Minibinder design against an HTH gntR-type domain

A binder at this site had to cover nonpolar side chains while accommodating the amides and positive charges that lay among them. The target was an HTH gntR-type domain-containing protein from unclassified Candidatus Omnitrophota, and its sequence may represent just one domain. Every structure and every effect on binding described here was computed, not measured.

Target sequence: MINFSIKFQSGVPIYEQIIYAVKKAIVSEQLRPGDTFPSVRELSKDLRINPNTAQKVIAHLVREKLLIIKPGIGSVVSELKEATDLQRKEILDTEIEKLVVEAKRLLINKKEVIDAVKSHWNLDNEE

Starting minibinder, 73 residues: QTSPKRAIAVYAQLEEAKAAGASVKAIKRLVRSLARNKDEYNEFMLTAAQIFADDPEFGEEDEEDANFWNDNQ

Co-folded model of the target and the binder:
């Protein structure tokens, strides 16, 4: 059973939304290292998605090393690891550039962008 | 539903094939030949995804994979 919720939006591929929801659950510790992740069949059933889509989601997360396949057991949530140089460049160069270009096109100023980043980063998870 | 023994044996077989220099295409063909049904195919492809996690060619979907088990049902 999935222990996080997903509200699908039209216009965005379903598998991308699921991948993002899983990543969000991992960084918020709703899914923790060692937790069992649903099988393809269970994920397909729980989210009411095509099994092929569910397989693609899990395969993507395995290749990003967010999930580990343990033969005879299934998929298990992995420990978070520091970014490789390529992963760092993708975030800090490519994705940030895309964000800045679009923000400038929409006349959103630099301060607004920085403040929004701080807001999302500083979400308080203390209990 | 794949038994734990079968899952472990398939994992070892895929690791051995990679160590022997099997191409991504050859590994995907091996998974197709090992799988007895769609559930096993999906499971064994996840195993292959892990073993070949660092191979950029493996991450590319091809048309044979998309249509192998006809998932229109």
């Amino acid at each position: 059973m999935i222990n996080f919720s997903i509200k699908f939006q039209s216009g965005v591929p379903i598998y991308e939304q699921i991948i993002y929801a899983v990543k969000k659950a991992i960084v918020s510790e709703q899914l923790r290292p060692g937790d069992t992740f649903p099988s393809v069949r269970e994920l397909s059933k729980d989210l009411r998605i095509n099994p092929n889509t569910a397989q693609k989601v899990i395969a993507h997360l395995v290749r990003e090393k967010l999930l580990i396949i343990k033969p005879g057991i299934g998929s298990v949530v992995s420990e978070l690891k520091e970014a490789t140089d390529l992963q760092r460049k993708e975030i800090l160069d490519t994705e940030i550039e895309k964000l800045v270009v679009e923000a400038k096109r929409l006349l959103i100023n630099k301060k607004e962008v920085i403040d929004a980043v701080k807001s999302h980063w500083n979400l308080d998870n203390e209990e | 539903q794949t038994s734990p023994k079968r899952a472990i044996a398939v994992y070892a077989q895929l690791e051995e094939a990679k160590a022997a220099g099997a191409s991504v295409k050859a590994i995907k063909r091996l998974v197709r030949s090992l799988a007895r049904n769609k559930d096993e195919y999906n499971e064994f492809m996840l195993t292959a995804a892990q073993i070949f996690a660092d191979d950029p060619e493996f991450g590319e979907e091809d048309e044979e994979d998309a249509n192998f088990w006809n998932d229109n049902q």

In the starting model, the binder's third helix lay against the target's helical residues V40, Q55, I58, A59, V62 and R63 and its strand residues I68 and I69. The first helix met the target loop at P71 and G72. Binder residues D39, D54 and E61 formed salt bridges with target R41, K65 and K56, respectively. All changes were made in the binder, each on the best design so far, which also served as the comparison.

Q50V was computed to be strongly unfavorable and was dropped. In the third helix, the glutamine had rested against target V62, I68 and I69 and hydrogen-bonded to the I69 backbone. Valine is shorter and has no polar group, so it probably could not reach the strand or supply that bond. The variant could not be placed on the target with confidence.

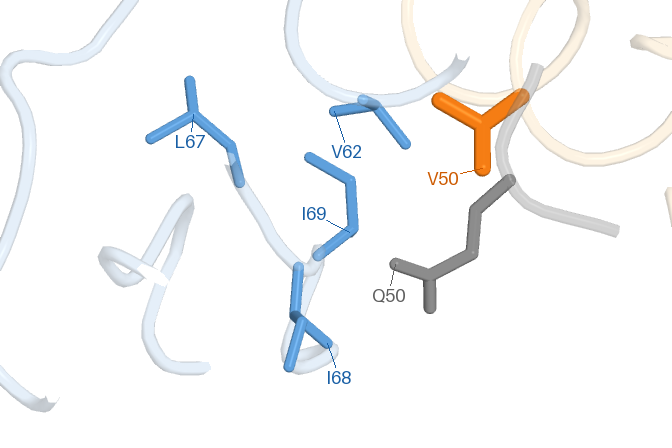
Q50V with target V62, L67, I68 and I69, showing the old side chain in gray, the new one in orange and the target's residues in blue. In every panel, a dashed line is a polar contact in that particular model; the discussion ignores those that don't recur across predictions.

L46R was predicted to be very harmful and was also discarded. The leucine, a helical turn from Q50, had nestled among target Q55, I58, A59 and I69. No reliable binding arrangement emerged with arginine, plausibly because a long, charged side chain is costly to bury in a mostly nonpolar patch.

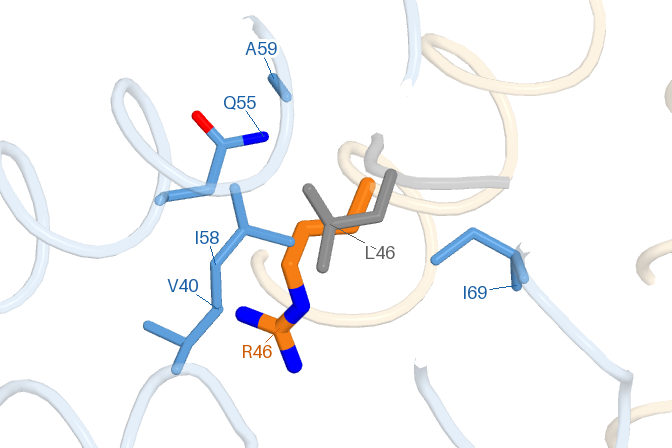
L46R laid onto the earlier design's pose, with target V40, Q55, I58, A59 and I69.

T47Y was computed to be favorable, giving a new best design so far. The threonine in the third helix had only grazed target I69, whereas tyrosine lay against both I69 and P71. Aromatic rings pair well with proline and aliphatic side chains, so the added coverage was a possible source of the gain.

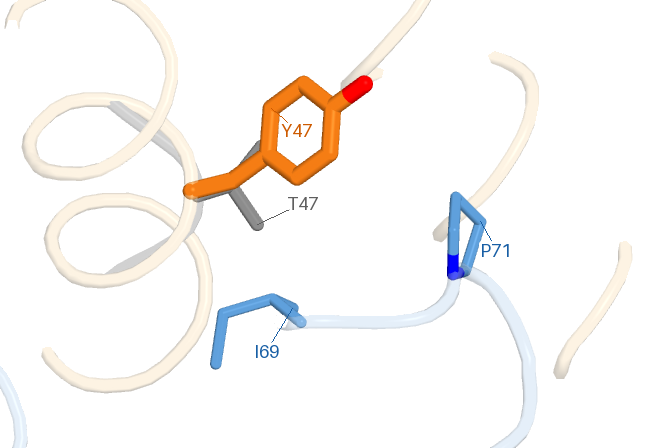
T47Y with target I69 and P71.

For D62N, the prediction was a harmless change with no benefit, and it was not kept. Neither aspartate nor asparagine made lasting contact with the target from this binder loop position, which was consistent with the charge mattering little there.

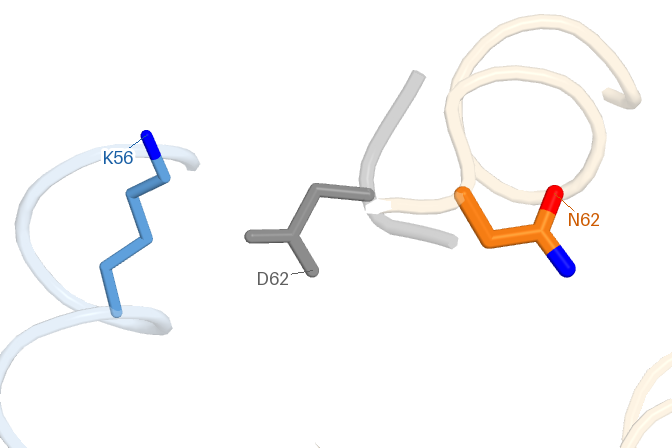
D62N with target K56.

G59F was predicted to be helpful and was carried forward alongside Y47. The loop glycine had made no stable contact, but phenylalanine settled against target R63. Meanwhile R63 lost its contact with binder A49 and its hydrogen bonds to the backbone of binder F52 and D55. An aromatic face can suit both the guanidinium group and the aliphatic stem of arginine, and this pairing apparently outweighed the losses.

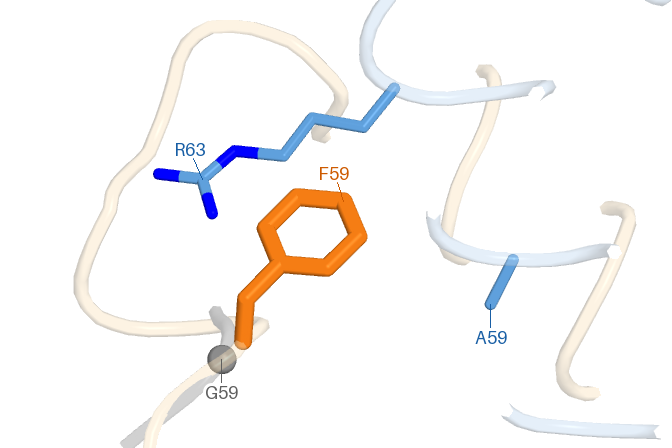
G59F with target A59 and R63.

A49I came out as neutral in the computation and was set aside. The alanine in the third helix had just brushed target A59 and V62, while isoleucine pressed against both and against R63. Binder Y11 also reached target I69, but binder N42 lost target V40. The extra bulk fitted, though the added contacts brought no net predicted gain.

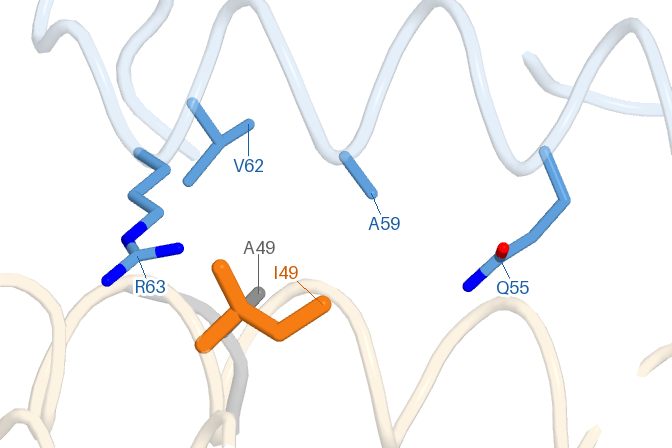
A49I with target Q55, A59, V62 and R63.

Y47V was predicted to be harmless, and the tyrosine stayed. Valine gave up the ring's contact with target P71 and only skimmed I69, while binder A7 picked up P71. That may have compensated, but valine is about the size of the original threonine, so the contacts did not fully explain why tyrosine had helped earlier.

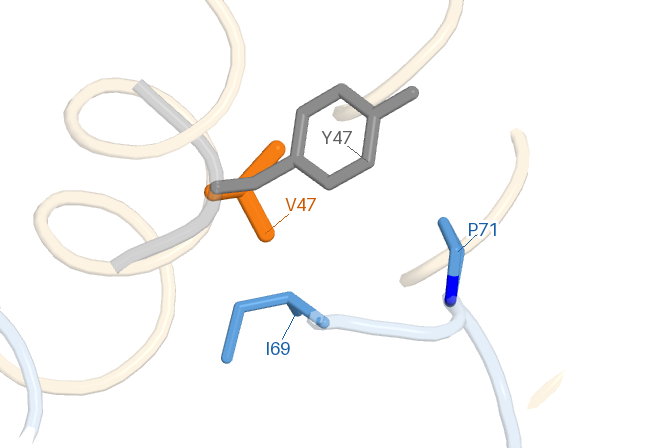
Y47V with target I69 and P71.

P4S made no appreciable computed difference and was not adopted. Near the start of the first helix, proline had leaned on target G72, and serine made no persistent contact. This peripheral interaction appeared to be dispensable.

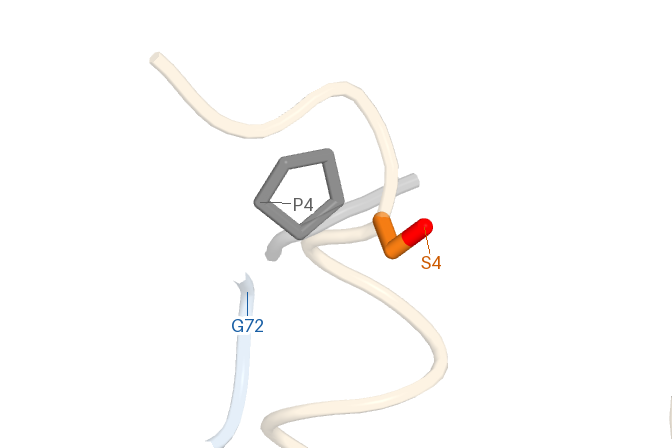
P4S with target G72.

Together, E15R+N42Y were computed to be favorable, and both entered the best design so far. Position 15, in the first helix, made no steady contact as either glutamate or arginine. In the third helix, N42 had touched target V40 and Q55, and tyrosine extended this to P51 and N52. Binder A7 gained target P71, while binder P4 lost G72. The broader reach of tyrosine was one candidate explanation and an indirect effect of the charge reversal was another, but neither change was tested alone.

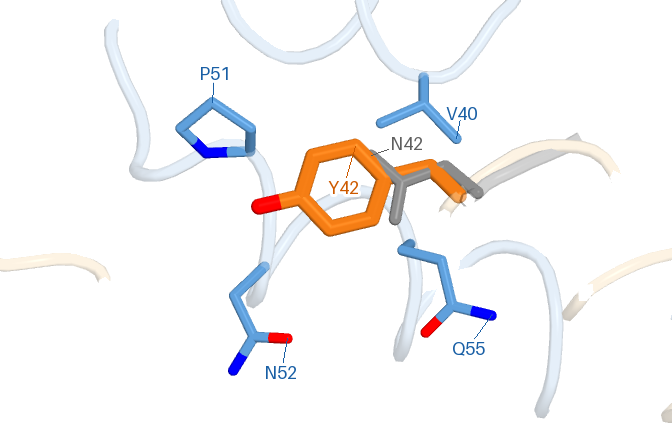
N42Y with target V40, P51, N52 and Q55.

The predicted effect of P56D was neutral, so it was left out. The binder's loop proline had made only glancing contact with target R63, and aspartate formed a salt bridge with it. Exposed ion pairs often gain little over the same charges in water, which might explain the result.

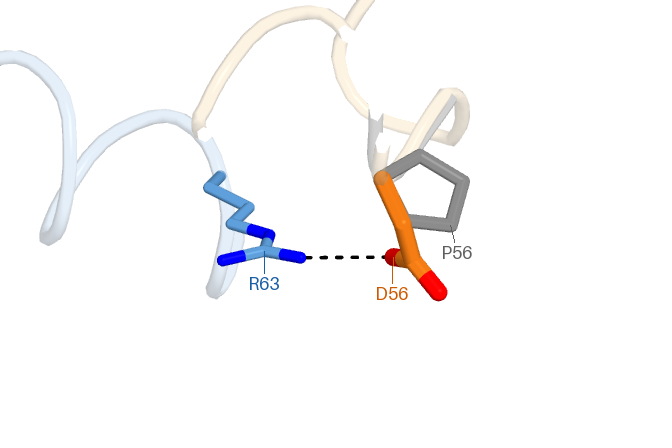
P56D with target R63.

I8E+Y47L was computed to be harmless, without displacing the best design so far. Glutamate in the first helix still lay against target P71, as isoleucine had, and leucine preserved the tyrosine's contacts with I69 and P71. Binder E43 gained a hydrogen bond to the backbone of target G72, and binder Y42 lost target N52. In this combination, covering the strand and loop did not seem to require a ring.

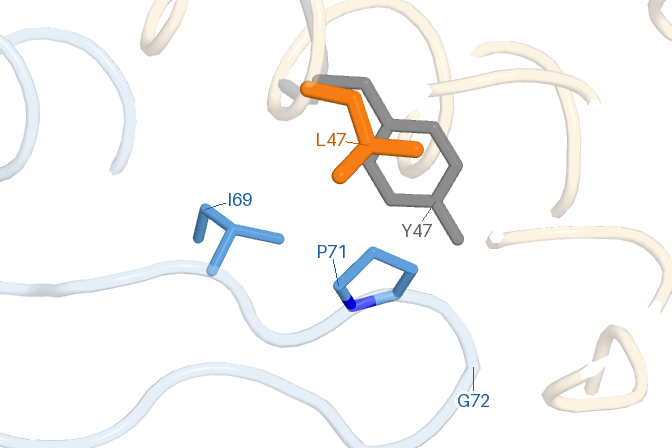
Y47L with target I69, P71 and G72.

With A49V, predicted binding was essentially unchanged, and alanine was retained. The alanine by then rested on target A59, and valine added V62, while the salt bridge from binder E61 to target K56 disappeared. As with isoleucine, a larger nonpolar group was accommodated without evident reward.

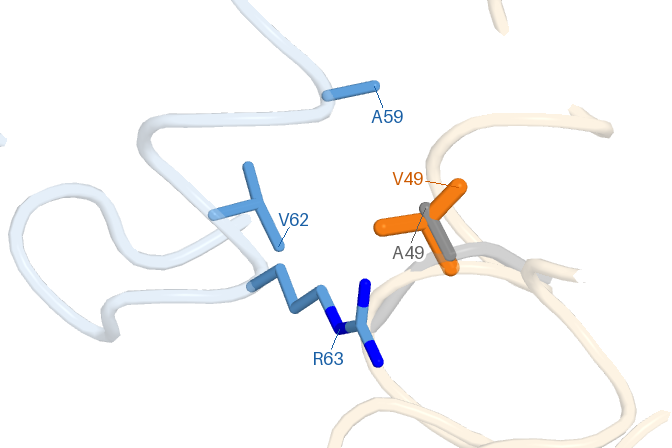
A49V with target A59, V62 and R63.

Y42Q was predicted to be neither helpful nor harmful and was not taken up. Glutamine lost the tyrosine's contacts with target V40 and P51, but stayed against Q55 and hydrogen-bonded to N52. A polar interaction may have replaced nonpolar coverage on this mixed surface. The result also cautioned against crediting the earlier paired gain to the ring itself.

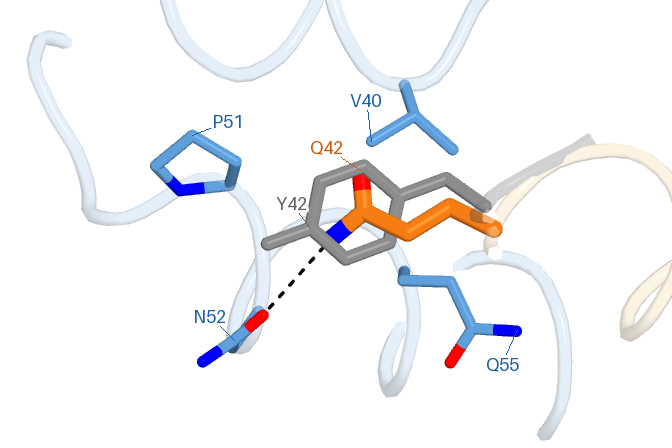
Y42Q with target V40, P51, N52 and Q55.

Q50K+A53T was computed to be highly unfavorable, and neither change was kept. Lysine preserved the hydrogen bond to the backbone of target I69 and still lay against that residue, but exchanged V62 for P71. Binder A7 and I8 both lost P71. At loop position 53, alanine had lightly touched target R63 and K65, and threonine did the same while also grazing V62. Lysine may have disturbed the fit along the strand, although the threonine could not be excluded as a cause. Keeping the hydrogen bond was evidently not enough.

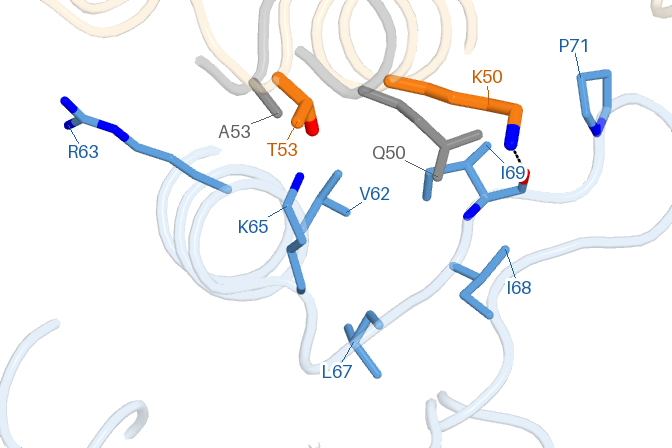
Q50K+A53T with target V62, R63, K65, L67, I68, I69 and P71.

Y42M proved harmless in the prediction, and tyrosine remained in place. Methionine kept target V40, P51 and Q55 but not N52, and a hydrogen bond involving the backbone formed with Q55. Binder E61 lost its salt bridge to target K56. Along with the glutamine result, this suggested that several fairly long, uncharged side chains could serve here.

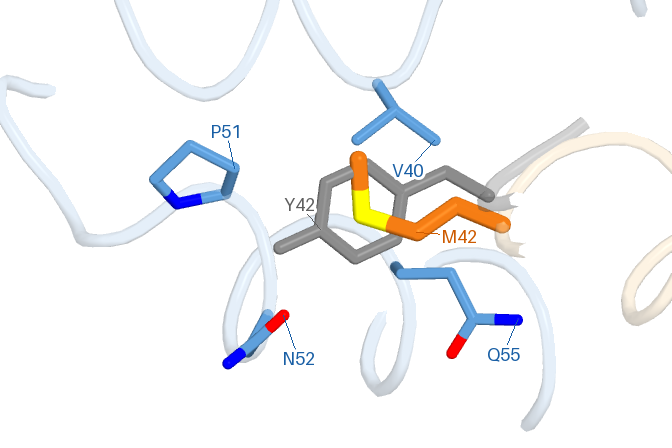
Y42M with target V40, P51, N52 and Q55.

The pair A49V+D71N was computed to be neutral and was not carried forward. Valine again added target V62 to the alanine's contact with A59. Near the binder's C-terminus, loop residue D71 had been in marginal contact with target N50 and N52, and asparagine made no regular contact. Binder Y42 lost target N52, and binder E61 lost target K56. Since A49V alone had been neutral, removing this charge probably mattered little.

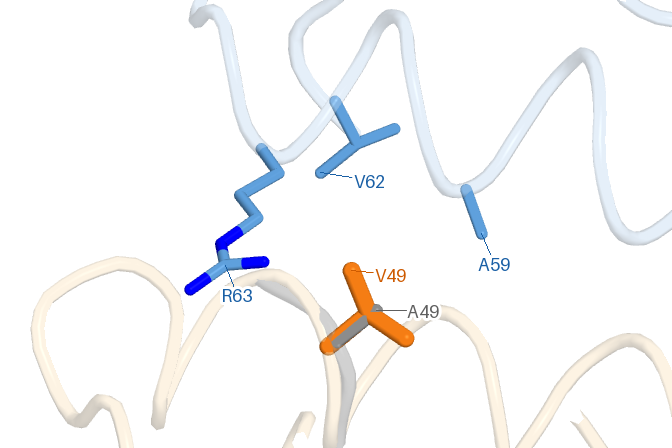
A49V with target A59, V62 and R63.

D54E+P56Q left the predicted binding about where it was, and the binder loop stayed as before. Glutamate maintained the aspartate's salt bridge with target K65, and glutamine, like proline, only brushed target R63. The flexible lysine could presumably accommodate either length of acid.

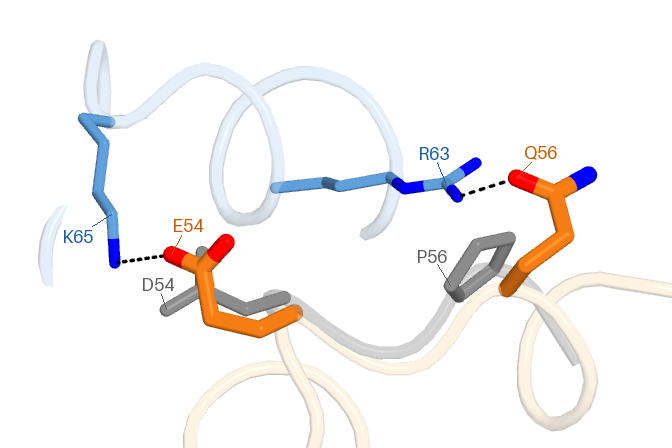
D54E+P56Q with target R63 and K65.

D39W was predicted to be harmless but offered no advantage, so it was not kept. In the third helix, aspartate had formed a salt bridge with target R41, whereas tryptophan spread over V40, R41 and P51. An ion pair and a broad aromatic contact appeared to be roughly interchangeable at this edge of the site.

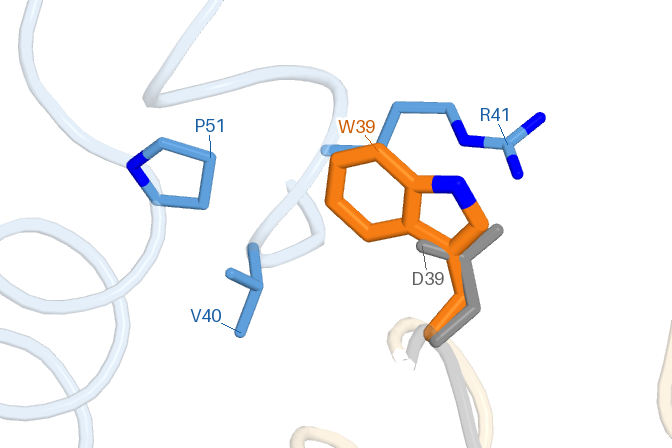
D39W with target V40, R41 and P51.

The best design overall carried E15R+N42Y+T47Y+G59F. It was computed to be far more favorable than the start, and its interface was predicted with confidence.

Final sequence: QTSPKRAIAVYAQLREAKAAGASVKAIKRLVRSLARNKDEYYEFMLYAAQIFADDPEFFEEDEEDANFWNDNQ

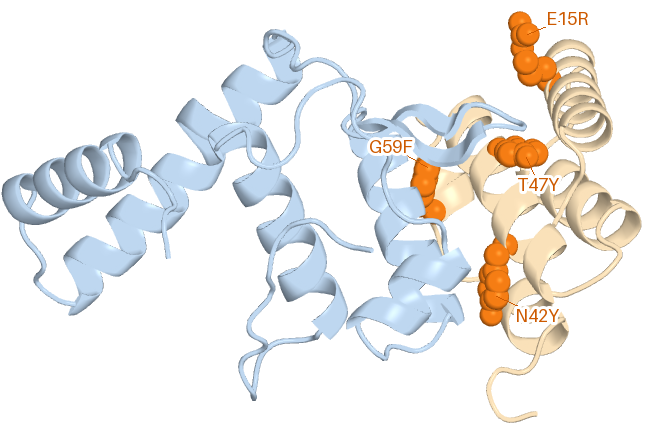
The whole final complex, with the target in pale blue, the binder in pale orange and the side chains that differ from the start as orange spheres.

The predictions favored an interface centered on binder L46 and Q50. Position 46 suited a nonpolar side chain among target Q55, I58, A59 and I69. Position 50 suited a neutral amide that could lie against target V62 and hydrogen-bond to the I69 backbone. The changes to avoid were arginine at 46, valine at 50 and the combination Q50K+A53T.

Around that center, the predictions favored an aromatic ring at binder position 59 against target R63. Tyrosine at 47 beside target I69 and P71 was preferred to threonine, though valine did as well, as did leucine in a paired change. In the presence of binder R15, position 42 accepted tyrosine, methionine or glutamine next to target Q55. Binder A7, I8 and Y11 completed the coverage of target P71. Enlarging position 49, adding a salt bridge from position 56 or replacing the one at position 39 with an aromatic contact brought no predicted benefit.